The target is a DUF1937 domain-containing protein from Rhodococcus.

Target sequence: MRKIFLACPYSHADERVVHERFLACNEVAATIVESGNVIFSQVSMSHPINLAFKTIDPSEVGKLWAPVDAHFMESMDELIILDVDGWDRSSGLTSSRP

Starting minibinder: MSSEKLFEEEFFLGGVVLTLTASDDNLITFRAEEPDDPDGEEATAEEVAERLERLLKENMKSEEQAEYVASTIRQFLMSFERAEAREEEQ

Predicted structure:
Amino acid sequence: MRKIFLACPYSHADERVVHERFLACNEVAATIVESGNVIFSQVSMSHPINLAFKTIDPSEVGKLWAPVDAHFMESMDELIILDVDGWDRSSGLTSSRP
Amino acid sequence: MSSEKLFEEEFFLGGVVLTLTASDDNLITFRAEEPDDPDGEEATAEEVAERLERLLKENMKSEEQAEYVASTIRQFLMSFERAEAREEEQ
């Protein structure tokens, strides 16, 4: 059993991208829970709460979550980050197949 | 085909092995483990953060996301140091 902090780049000008990132985080978090591990999924928790904020400047939302993130990270064995844009596939590792 | 490991980097810091693993399923894993045999080249937290930042910027499609990931790993390293300090109090 491991204690895992799951993070993901969240903010984007296009709300459809934000929603897609939220869903992707949920899928990863589900896999972690199914494996019998302890999880804190930052975007899974924060996104529904962010939608409930009525008067908060979006640029300041990260500051609100910083103490929460720091607190949960202190108890974790592992950090997992979902890289939503992916890796540079031009490295040649998979660009040409035998 | 299922996810495959693209690269893996290990660091030795304060008697703990830190392992960065990147895979083609877009997951980056950073794990701290105590080694059974603590025989490795020691690095500082700042050296680990700097090497990881370079590695991420060289391999990620988005510079903005590379900066996010590097900053998040740095936060995690600071949390590790804080937990270590708390252990010494006991």
């Amino acid at each position: 059993m491991r204690k895992i902090f799951l993070a993901c780049p969240y903010s984007h000008a296009d709300e459809r991208v934000v929603h897609e990132r939220f869903l992707a985080c949920n899928e990863v978090a589900a896999t972690i829970v199914e494996s019998g591990n302890v999880i804190f999924s930052q975007v899974s928790m924060s996104h529904p709460i962010n939608l409930a904020f009525k008067t908060i400047d979006p640029s300041e939302v990260g500051k609100l979550w910083a103490p929460v993130d720091a607190h949960f990270m202190e108890s974790m064995d592992e950090l997992i980050i979902l890289d939503v844009d992916g890796w540079d596939r031009s490295s040649g590792l998979t660009s040409s197949r035998p | 085909m299922s996810s495959e490991k693209l690269f893996e980097e290990e660091f030795f810091l304060g008697g703990v092995v830190l392992t960065l693993t990147a895979s083609d399923d877009n997951l980056i894993t950073f794990r701290a483990e105590e080694p059974d045999d603590p025989d490795g080249e020691e690095a500082t937290a700042e050296e680990v953060a700097e090497r990881l930042e370079r590695l991420l910027k060289e391999n990620m499609k988005s510079e903005e996301q590379a900066e996010y990931v590097a900053s998040t790993i740095r936060q995690f390293l600071m949390s590790f140091e804080r937990a270590e300090a708390r252990e010494e109090e006991q």

All structures and effects below are computed predictions, and none has been confirmed by experiment.

## Variant 1

Ala32Glu changes a residue in the binder's third strand whose backbone hydrogen-bonds to target Asp77. Predicted binding stays about the same, and the starting design remains the incumbent. Glutamate keeps the bond, which involves no side chain.

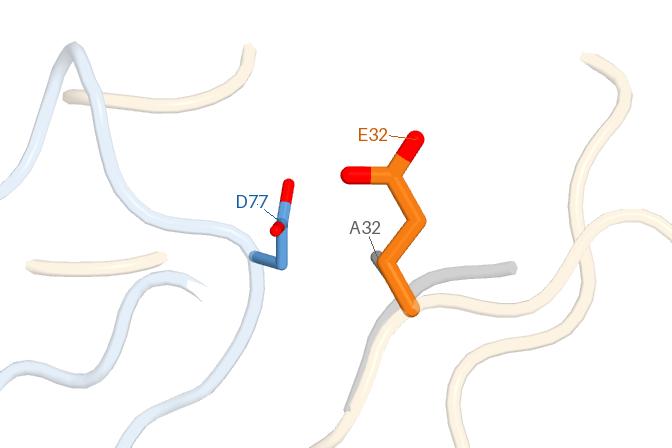
Ala32Glu beside target Asp77, with the old side chain gray, the new one orange and target residues blue. Each close-up shows one of several predicted models, with close polar atoms joined by dashes; a bond that most other predictions lack is treated as absent in the text.

## Variant 2

In Arg31Asp + Leu56Tyr, the old arginine forms a salt bridge with target Glu78 and lies near target Arg2, while the leucine grazes target Trp87. The pair is predicted to diminish binding. Asp31 bridges to Arg2 but now faces like charge at Glu78. Tyr56 rests on Trp87 while binder Ile28 loses it, so either replacement could be responsible.

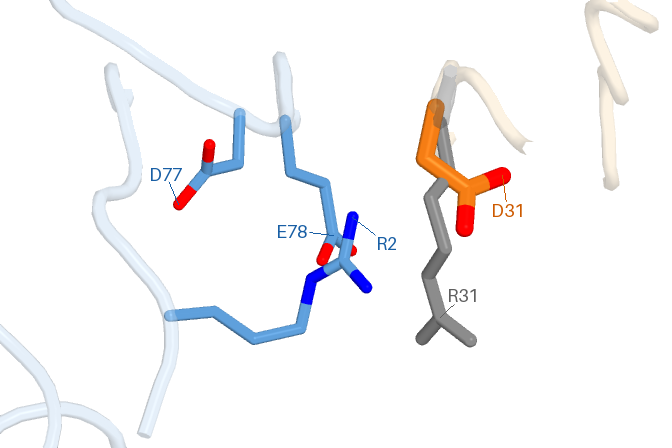
Arg31Asp with target Arg2, Asp77 and Glu78.

## Variant 3

Arg82Tyr replaces a residue of the binder's second helix that is salt-bridged to target Glu74. Little changes in predicted binding. Tyrosine hardly reaches Glu74, suggesting that this bridge is dispensable, perhaps because binder Arg86 also supplies one.

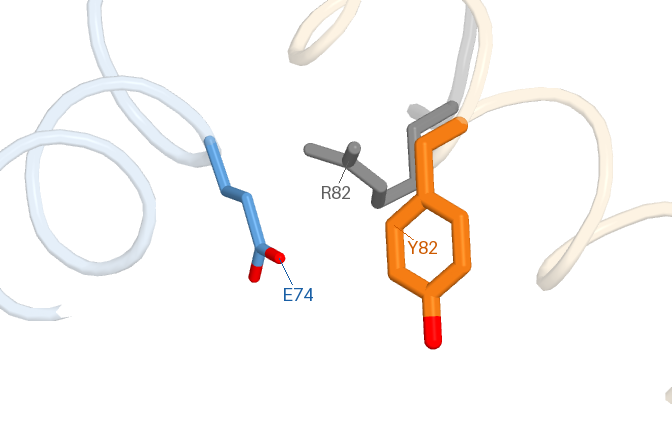
Arg82Tyr with target Glu74.

## Variant 4

Leu6Lys + Asp25Ala + Arg31Lys + Ile73Arg comes next. Leu6 lies against target Trp87, Arg31 bridges to target Glu78, Ile73 skims target Leu79 and Ile81, and Asp25 has no lasting partner. The set is predicted to diminish binding sharply, and the binder cannot be placed reliably. Charges at the greasy positions 6 and 73 are plausible causes, though neither is tested alone.

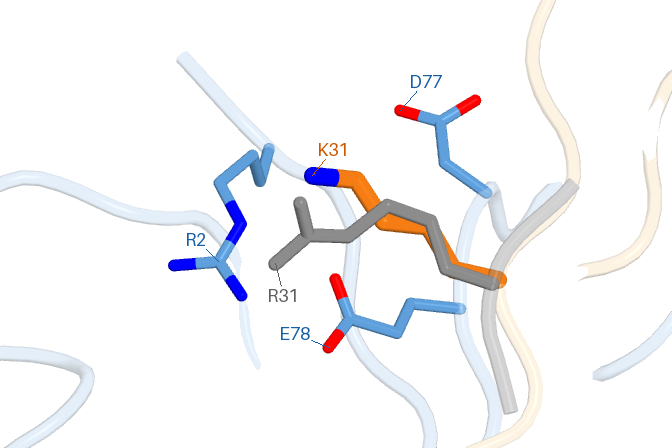
Arg31Lys with target Arg2, Asp77 and Glu78.

## Variant 5

Ile28Val + Tyr68Phe trims both binder residues. Ile28 pairs with the backbone of target Ile81 and touches target Asp83 and Trp87; Tyr68 hydrogen-bonds to the backbone of target Cys8 and touches target Pro9. Predicted binding holds steady. Val28 gives up only Asp83, while Phe68 loses the hydrogen bond and reaches Ile81, possibly an even trade.

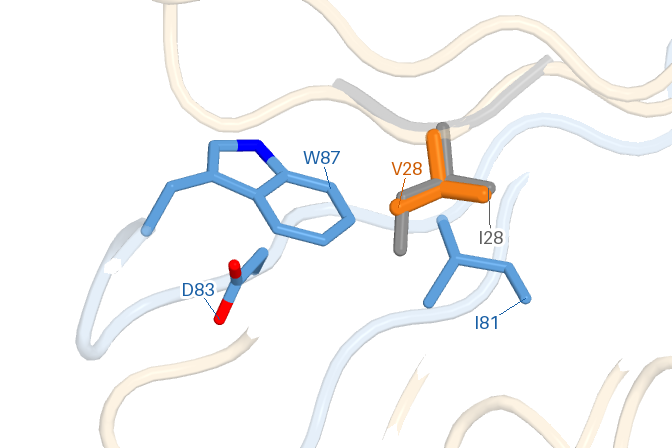
Ile28Val with target Ile81, Asp83 and Trp87.

## Variant 6

Gln75Glu puts a charge where the binder's second helix meets target Met73. The predicted effect on binding is negligible. The similarly shaped glutamate keeps that contact, although binder Gln65 loses its hydrogen bond to target Asp85.

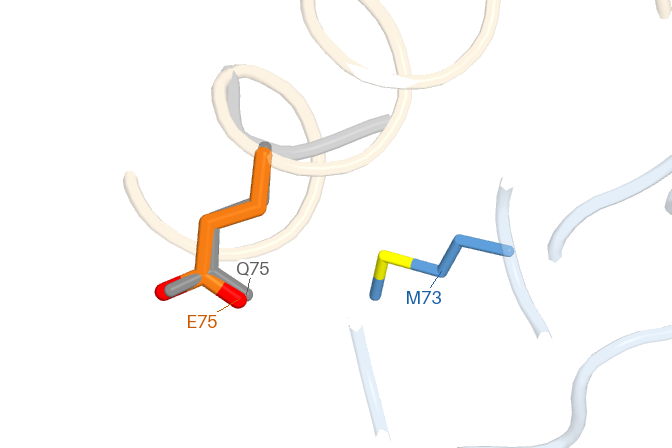
Gln75Glu with target Met73.

## Variant 7

Gln65Lys replaces a glutamine that leans on target Pro9 and hydrogen-bonds to target Asp85. Binding is predicted to be essentially unchanged. Lysine forms salt bridges with target Asp83 and Asp85, but repulsion from nearby target Arg21 may cancel the benefit.

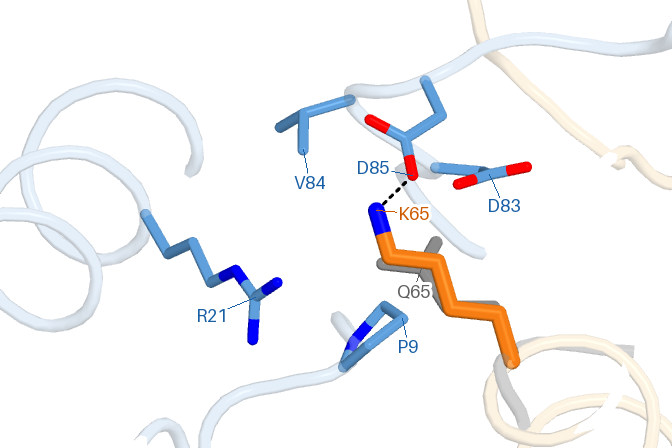
Gln65Lys with target Pro9, Arg21, Asp83 and Asp85.

## Variant 8

Met60Lys + Gln65Tyr + Ile73Tyr + Arg82Asn alters a binder loop and the second helix. The methionine covers target Asp83 and Trp87; the others meet target Pro9 and Asp85, Leu79 and Ile81 (faintly), and Glu74, respectively. Together the replacements are predicted to diminish binding.

Tyr65 and Tyr73 hydrogen-bond to the target backbone at Leu82 and Leu79, but Asn82 loses Glu74. Binder positions 6, 7, 22 and 60 all leave Trp87, and uncovering that ring probably outweighs the new bonds.

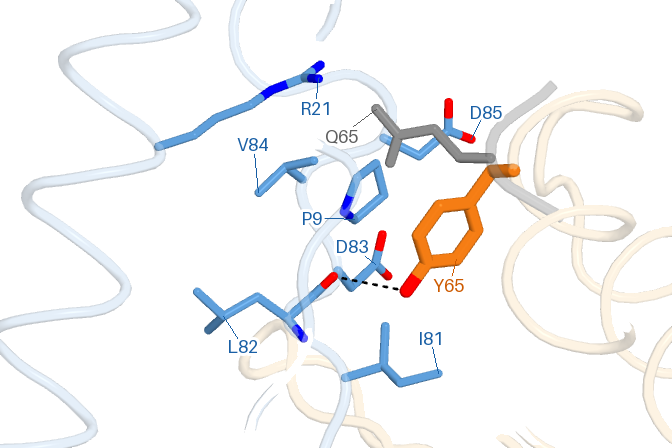
Gln65Tyr with target Pro9, Leu82, Asp83 and Asp85.

## Variant 9

Thr29Arg lengthens a third-strand side chain that touches target Glu78. It is predicted to boost binding, and this variant becomes the incumbent. Arginine lies against target Ile80 with no salt bridge evident, so the gain may come from its long aliphatic stem covering a hydrophobic residue.

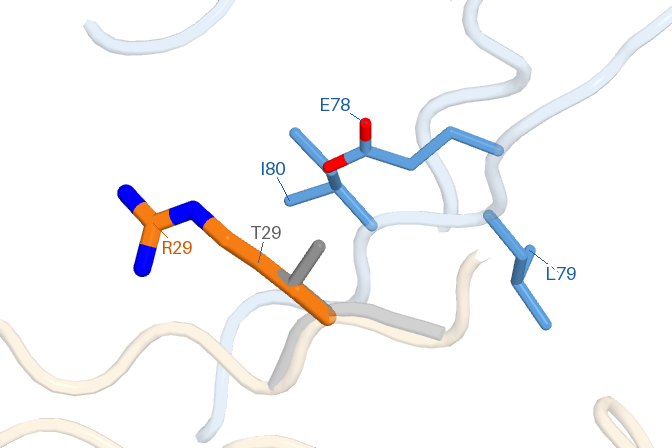
Thr29Arg with target Glu78, Leu79 and Ile80.

## Variant 10

Ser79Ala + Ala83Val changes successive turns of the binder's second helix. The serine touches target Met73 and Glu74, and the alanine touches Glu74. The pair is predicted to boost binding and joins Arg29 in the incumbent. The partners stay the same; alanine's helix preference or valine's larger nonpolar surface could explain the gain.

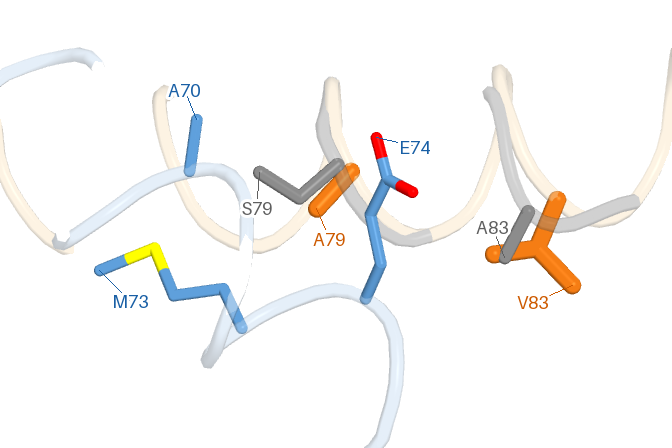
Ser79Ala + Ala83Val with target Ala70, Met73 and Glu74.

## Variant 11

In Glu58Tyr + Met60Ile, the glutamate has no stable target partner, while the methionine spans target Asp83 and Trp87. The combination is predicted to diminish binding. Tyr58 only brushes target Asp88, Ile60 loses Asp83, and binder Lys61 no longer rests on target Gly86 and Trp87. A branched side chain may fit this binder loop less well than flexible methionine.

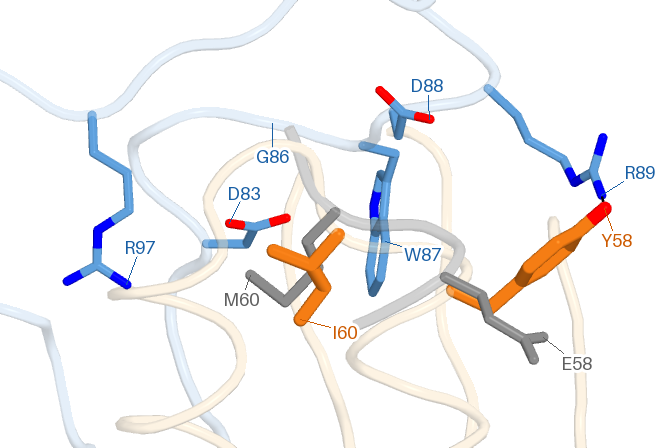
Glu58Tyr + Met60Ile with target Asp83, Gly86, Trp87 and Asp88.

## Variant 12

Phe30Lys replaces a strand residue that meets target Leu79 through both backbone pairing and side-chain packing. This alone is predicted to diminish binding severely. Lysine loses the backbone bond and scarcely contacts the target, suggesting that a charge here disrupts the hydrophobic support for the paired strands.

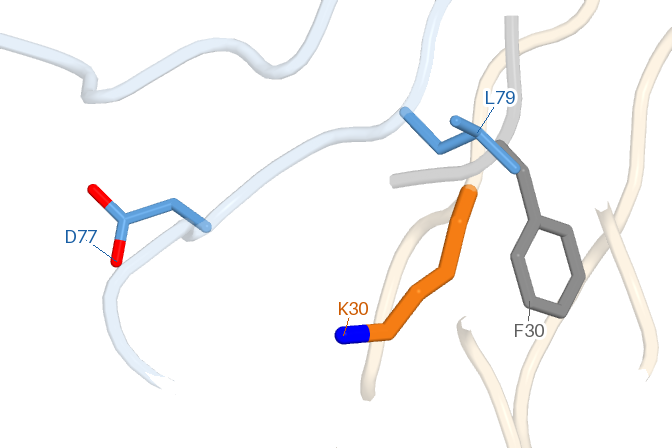
Phe30Lys with target Asp77 and Leu79.

## Variant 13

Leu56Ile + Ala79Pro + Arg82Val + Arg86Gly involves both binder helices. Leu56 now touches target Trp87, Ala79 meets target Met73 and Glu74, and both arginines bridge to Glu74. The set is predicted to diminish binding greatly. Ile56 keeps Trp87, but the bridges vanish and Pro79 leaves Met73. Proline and glycine probably also destabilize the second helix.

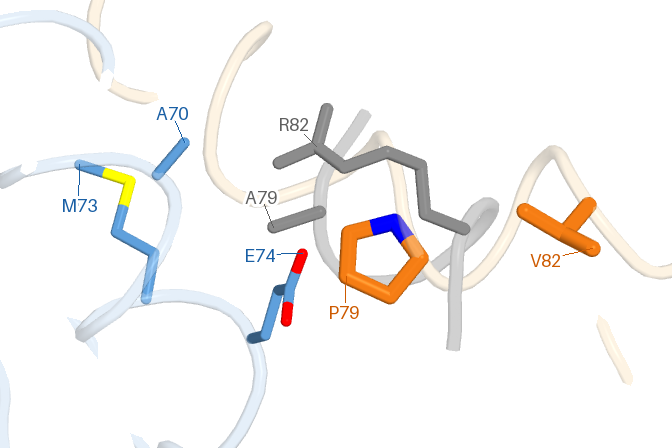
Ala79Pro + Arg82Val with target Ala70, Met73 and Glu74.

## Variant 14

Ala32Tyr + Arg82Lys changes the binder's backbone partner for target Asp77 and a salt-bridge partner for target Glu74. The result is predicted to diminish binding. Both interactions survive and Tyr32 adds side-chain contact with Asp77, but binder Arg31 loses its bridge to target Glu78. The bulky ring may be disturbing its neighbor.

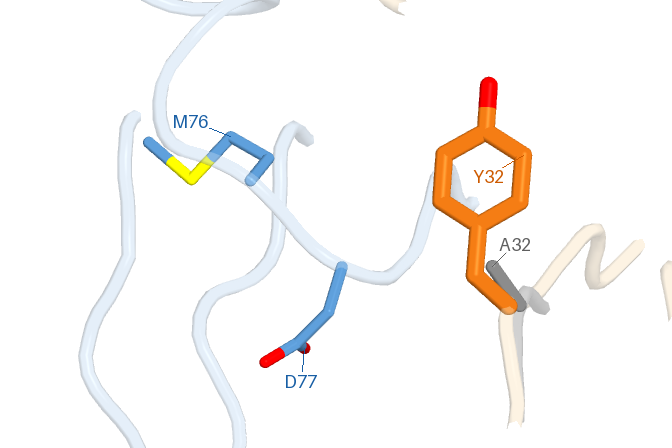
Ala32Tyr with target Met76 and Asp77.

## Variant 15

Glu58Leu + Val83Gly replaces a binder glutamate without a regular partner and the valine that rests on target Glu74. These replacements are predicted to diminish binding. Leu58 reaches target Thr94, but Gly83 nearly loses Glu74. Reduced packing and a looser helix are possible causes, as is losing the charge at 58.

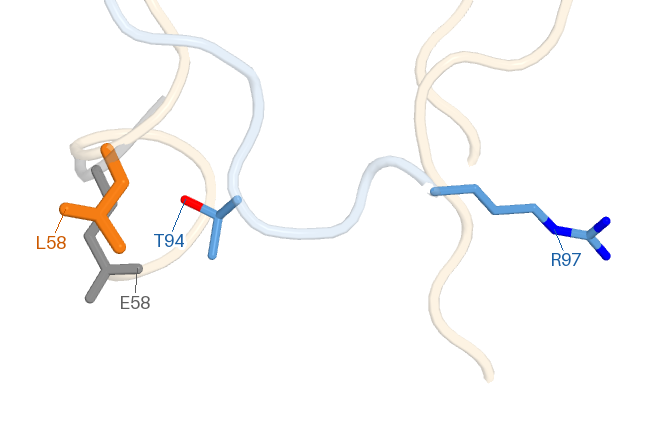
Glu58Leu with target Thr94 and Arg97.

## Variant 16

Phe7Trp + Leu55Met + Gln75Tyr + Val83Leu mostly adds bulk. Binder Phe7 contacts target Trp87, Gln75 target Met73 and Val83 target Glu74; Leu55 has no consistent contact. The variant is predicted to diminish binding substantially. Trp7 shifts to target Leu93, Met55 meets Trp87, Tyr75 keeps Met73, and Leu83 all but leaves Glu74. Larger side chains may fit poorly, but no single cause emerges.

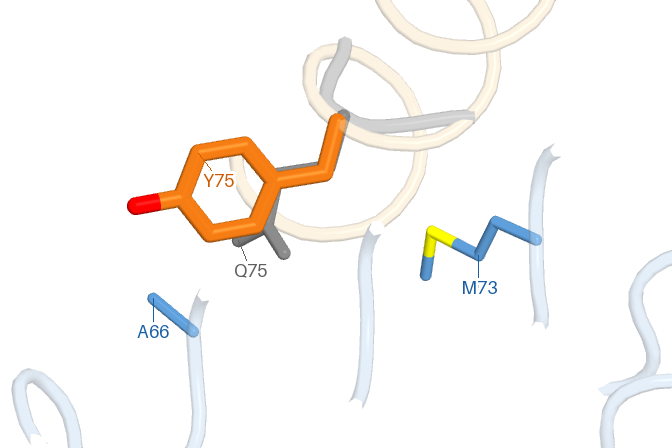
Gln75Tyr with target Ala66 and Met73.

## Variant 17

Ile28Val + Ala32Ile + Gln65Asn + Val69Ala spans the binder's third strand and second helix. Ile28 and Ala32 pair with the target backbone at Ile81 and Asp77, Gln65 touches target Pro9 and Asp85, and Val69 touches Ile81. The combination is predicted to boost binding, and all its replacements enter the incumbent.

Strand pairing persists, Asn65 hydrogen-bonds to Asp85, and Ala69 keeps Ile81. Binder Tyr68 gains target Ala7, and binder Ile73 gains Ile81. Smaller side chains may let the helix settle closer, while isoleucine suits a strand, but no replacement can be credited individually.

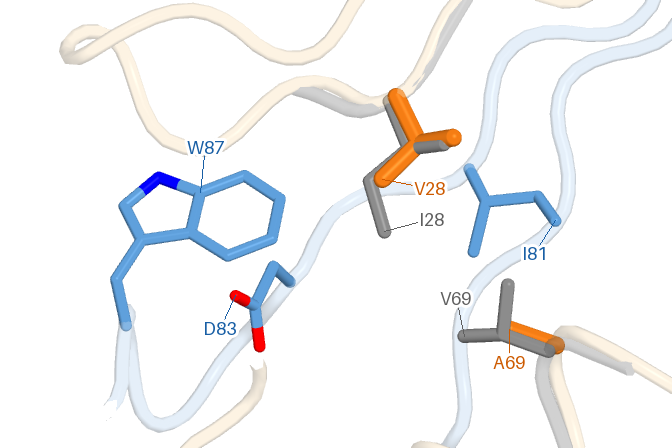
Ile28Val + Val69Ala with target Ile81, Asp83 and Trp87.

## Variant 18

Glu58Lys + Met60Lys replaces a glutamate that grazes target Asp88 and the methionine over target Asp83 and Trp87. The pair is predicted to diminish binding steeply. Neither lysine finds a lasting partner, and binder Val28 also loses Trp87. Lost hydrophobic cover is a likely cause, consistent with the earlier Met60Lys variant.

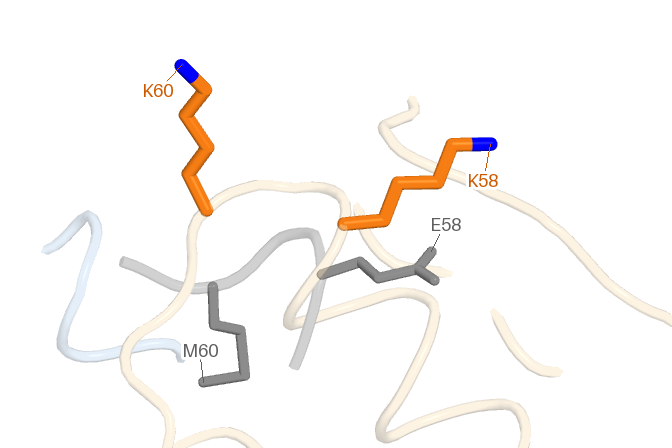
Glu58Lys + Met60Lys, with the old binder laid onto the new pose and no target residue close enough to draw.

## Variant 19

Glu87Arg reverses a charge near the end of the binder's second helix, where the glutamate has no persistent target contact. Predicted binding is practically unaffected, so the incumbent stands. Arginine finds no partner either, which probably explains the indifference.

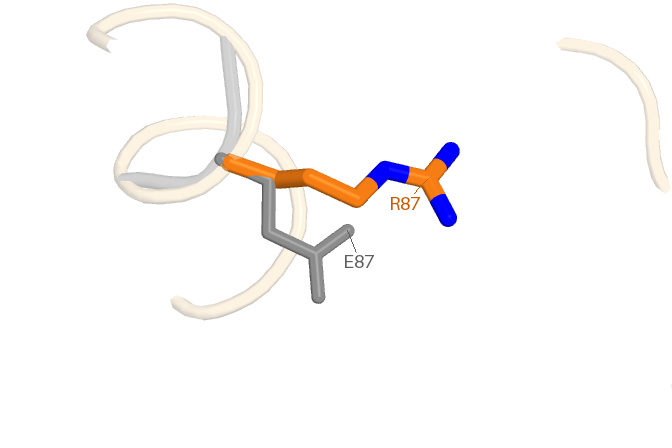
Glu87Arg, with no target residue close enough to draw.

## What the predictions favor

The best design comes from variant 17 and carries Ile28Val + Thr29Arg + Ala32Ile + Gln65Asn + Val69Ala + Ser79Ala + Ala83Val. It is predicted to bind far better than the start, with a confidently modelled interface.

Final sequence: MSSEKLFEEEFFLGGVVLTLTASDDNLVRFRIEEPDDPDGEEATAEEVAERLERLLKENMKSEENAEYAASTIRQFLMAFERVEAREEEQ

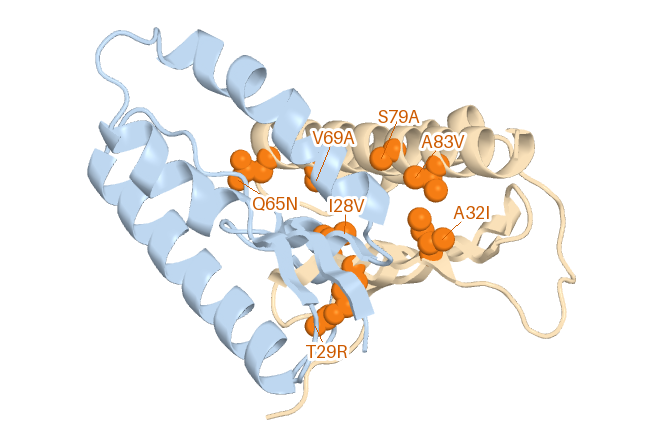
The final complex, with the target pale blue, the binder pale orange and side chains that differ from the start as orange spheres.

The predictions favor a binder strand whose positions 26, 28, 30 and 32 pair with the backbone of target Asp83, Ile81, Leu79 and Asp77. Along that strand, they favor phenylalanine at 30, arginine at 29 over target Ile80, and arginine at 31 beside target Glu78. Target Trp87 is best served by hydrophobic cover from binder Leu6, Phe7, Ala22, Val28 and Met60.

On the binder's second helix, the favored arrangement has asparagine at 65 for target Asp85, an aromatic ring at 68 against target Pro9, and Phe76 over target Met73 and Leu79. Compact nonpolar residues suit 69, 79 and 83, with a positive charge nearby for target Glu74. These preferences are tentative where replacements come in groups.

The clearest thing to avoid is lysine at binder position 30. Combined variants also argue against charge at 6, 60 or 73, replacing Glu58, and proline or glycine in the second helix. Extra salt bridges or hydrogen bonds do not by themselves ensure better predicted binding.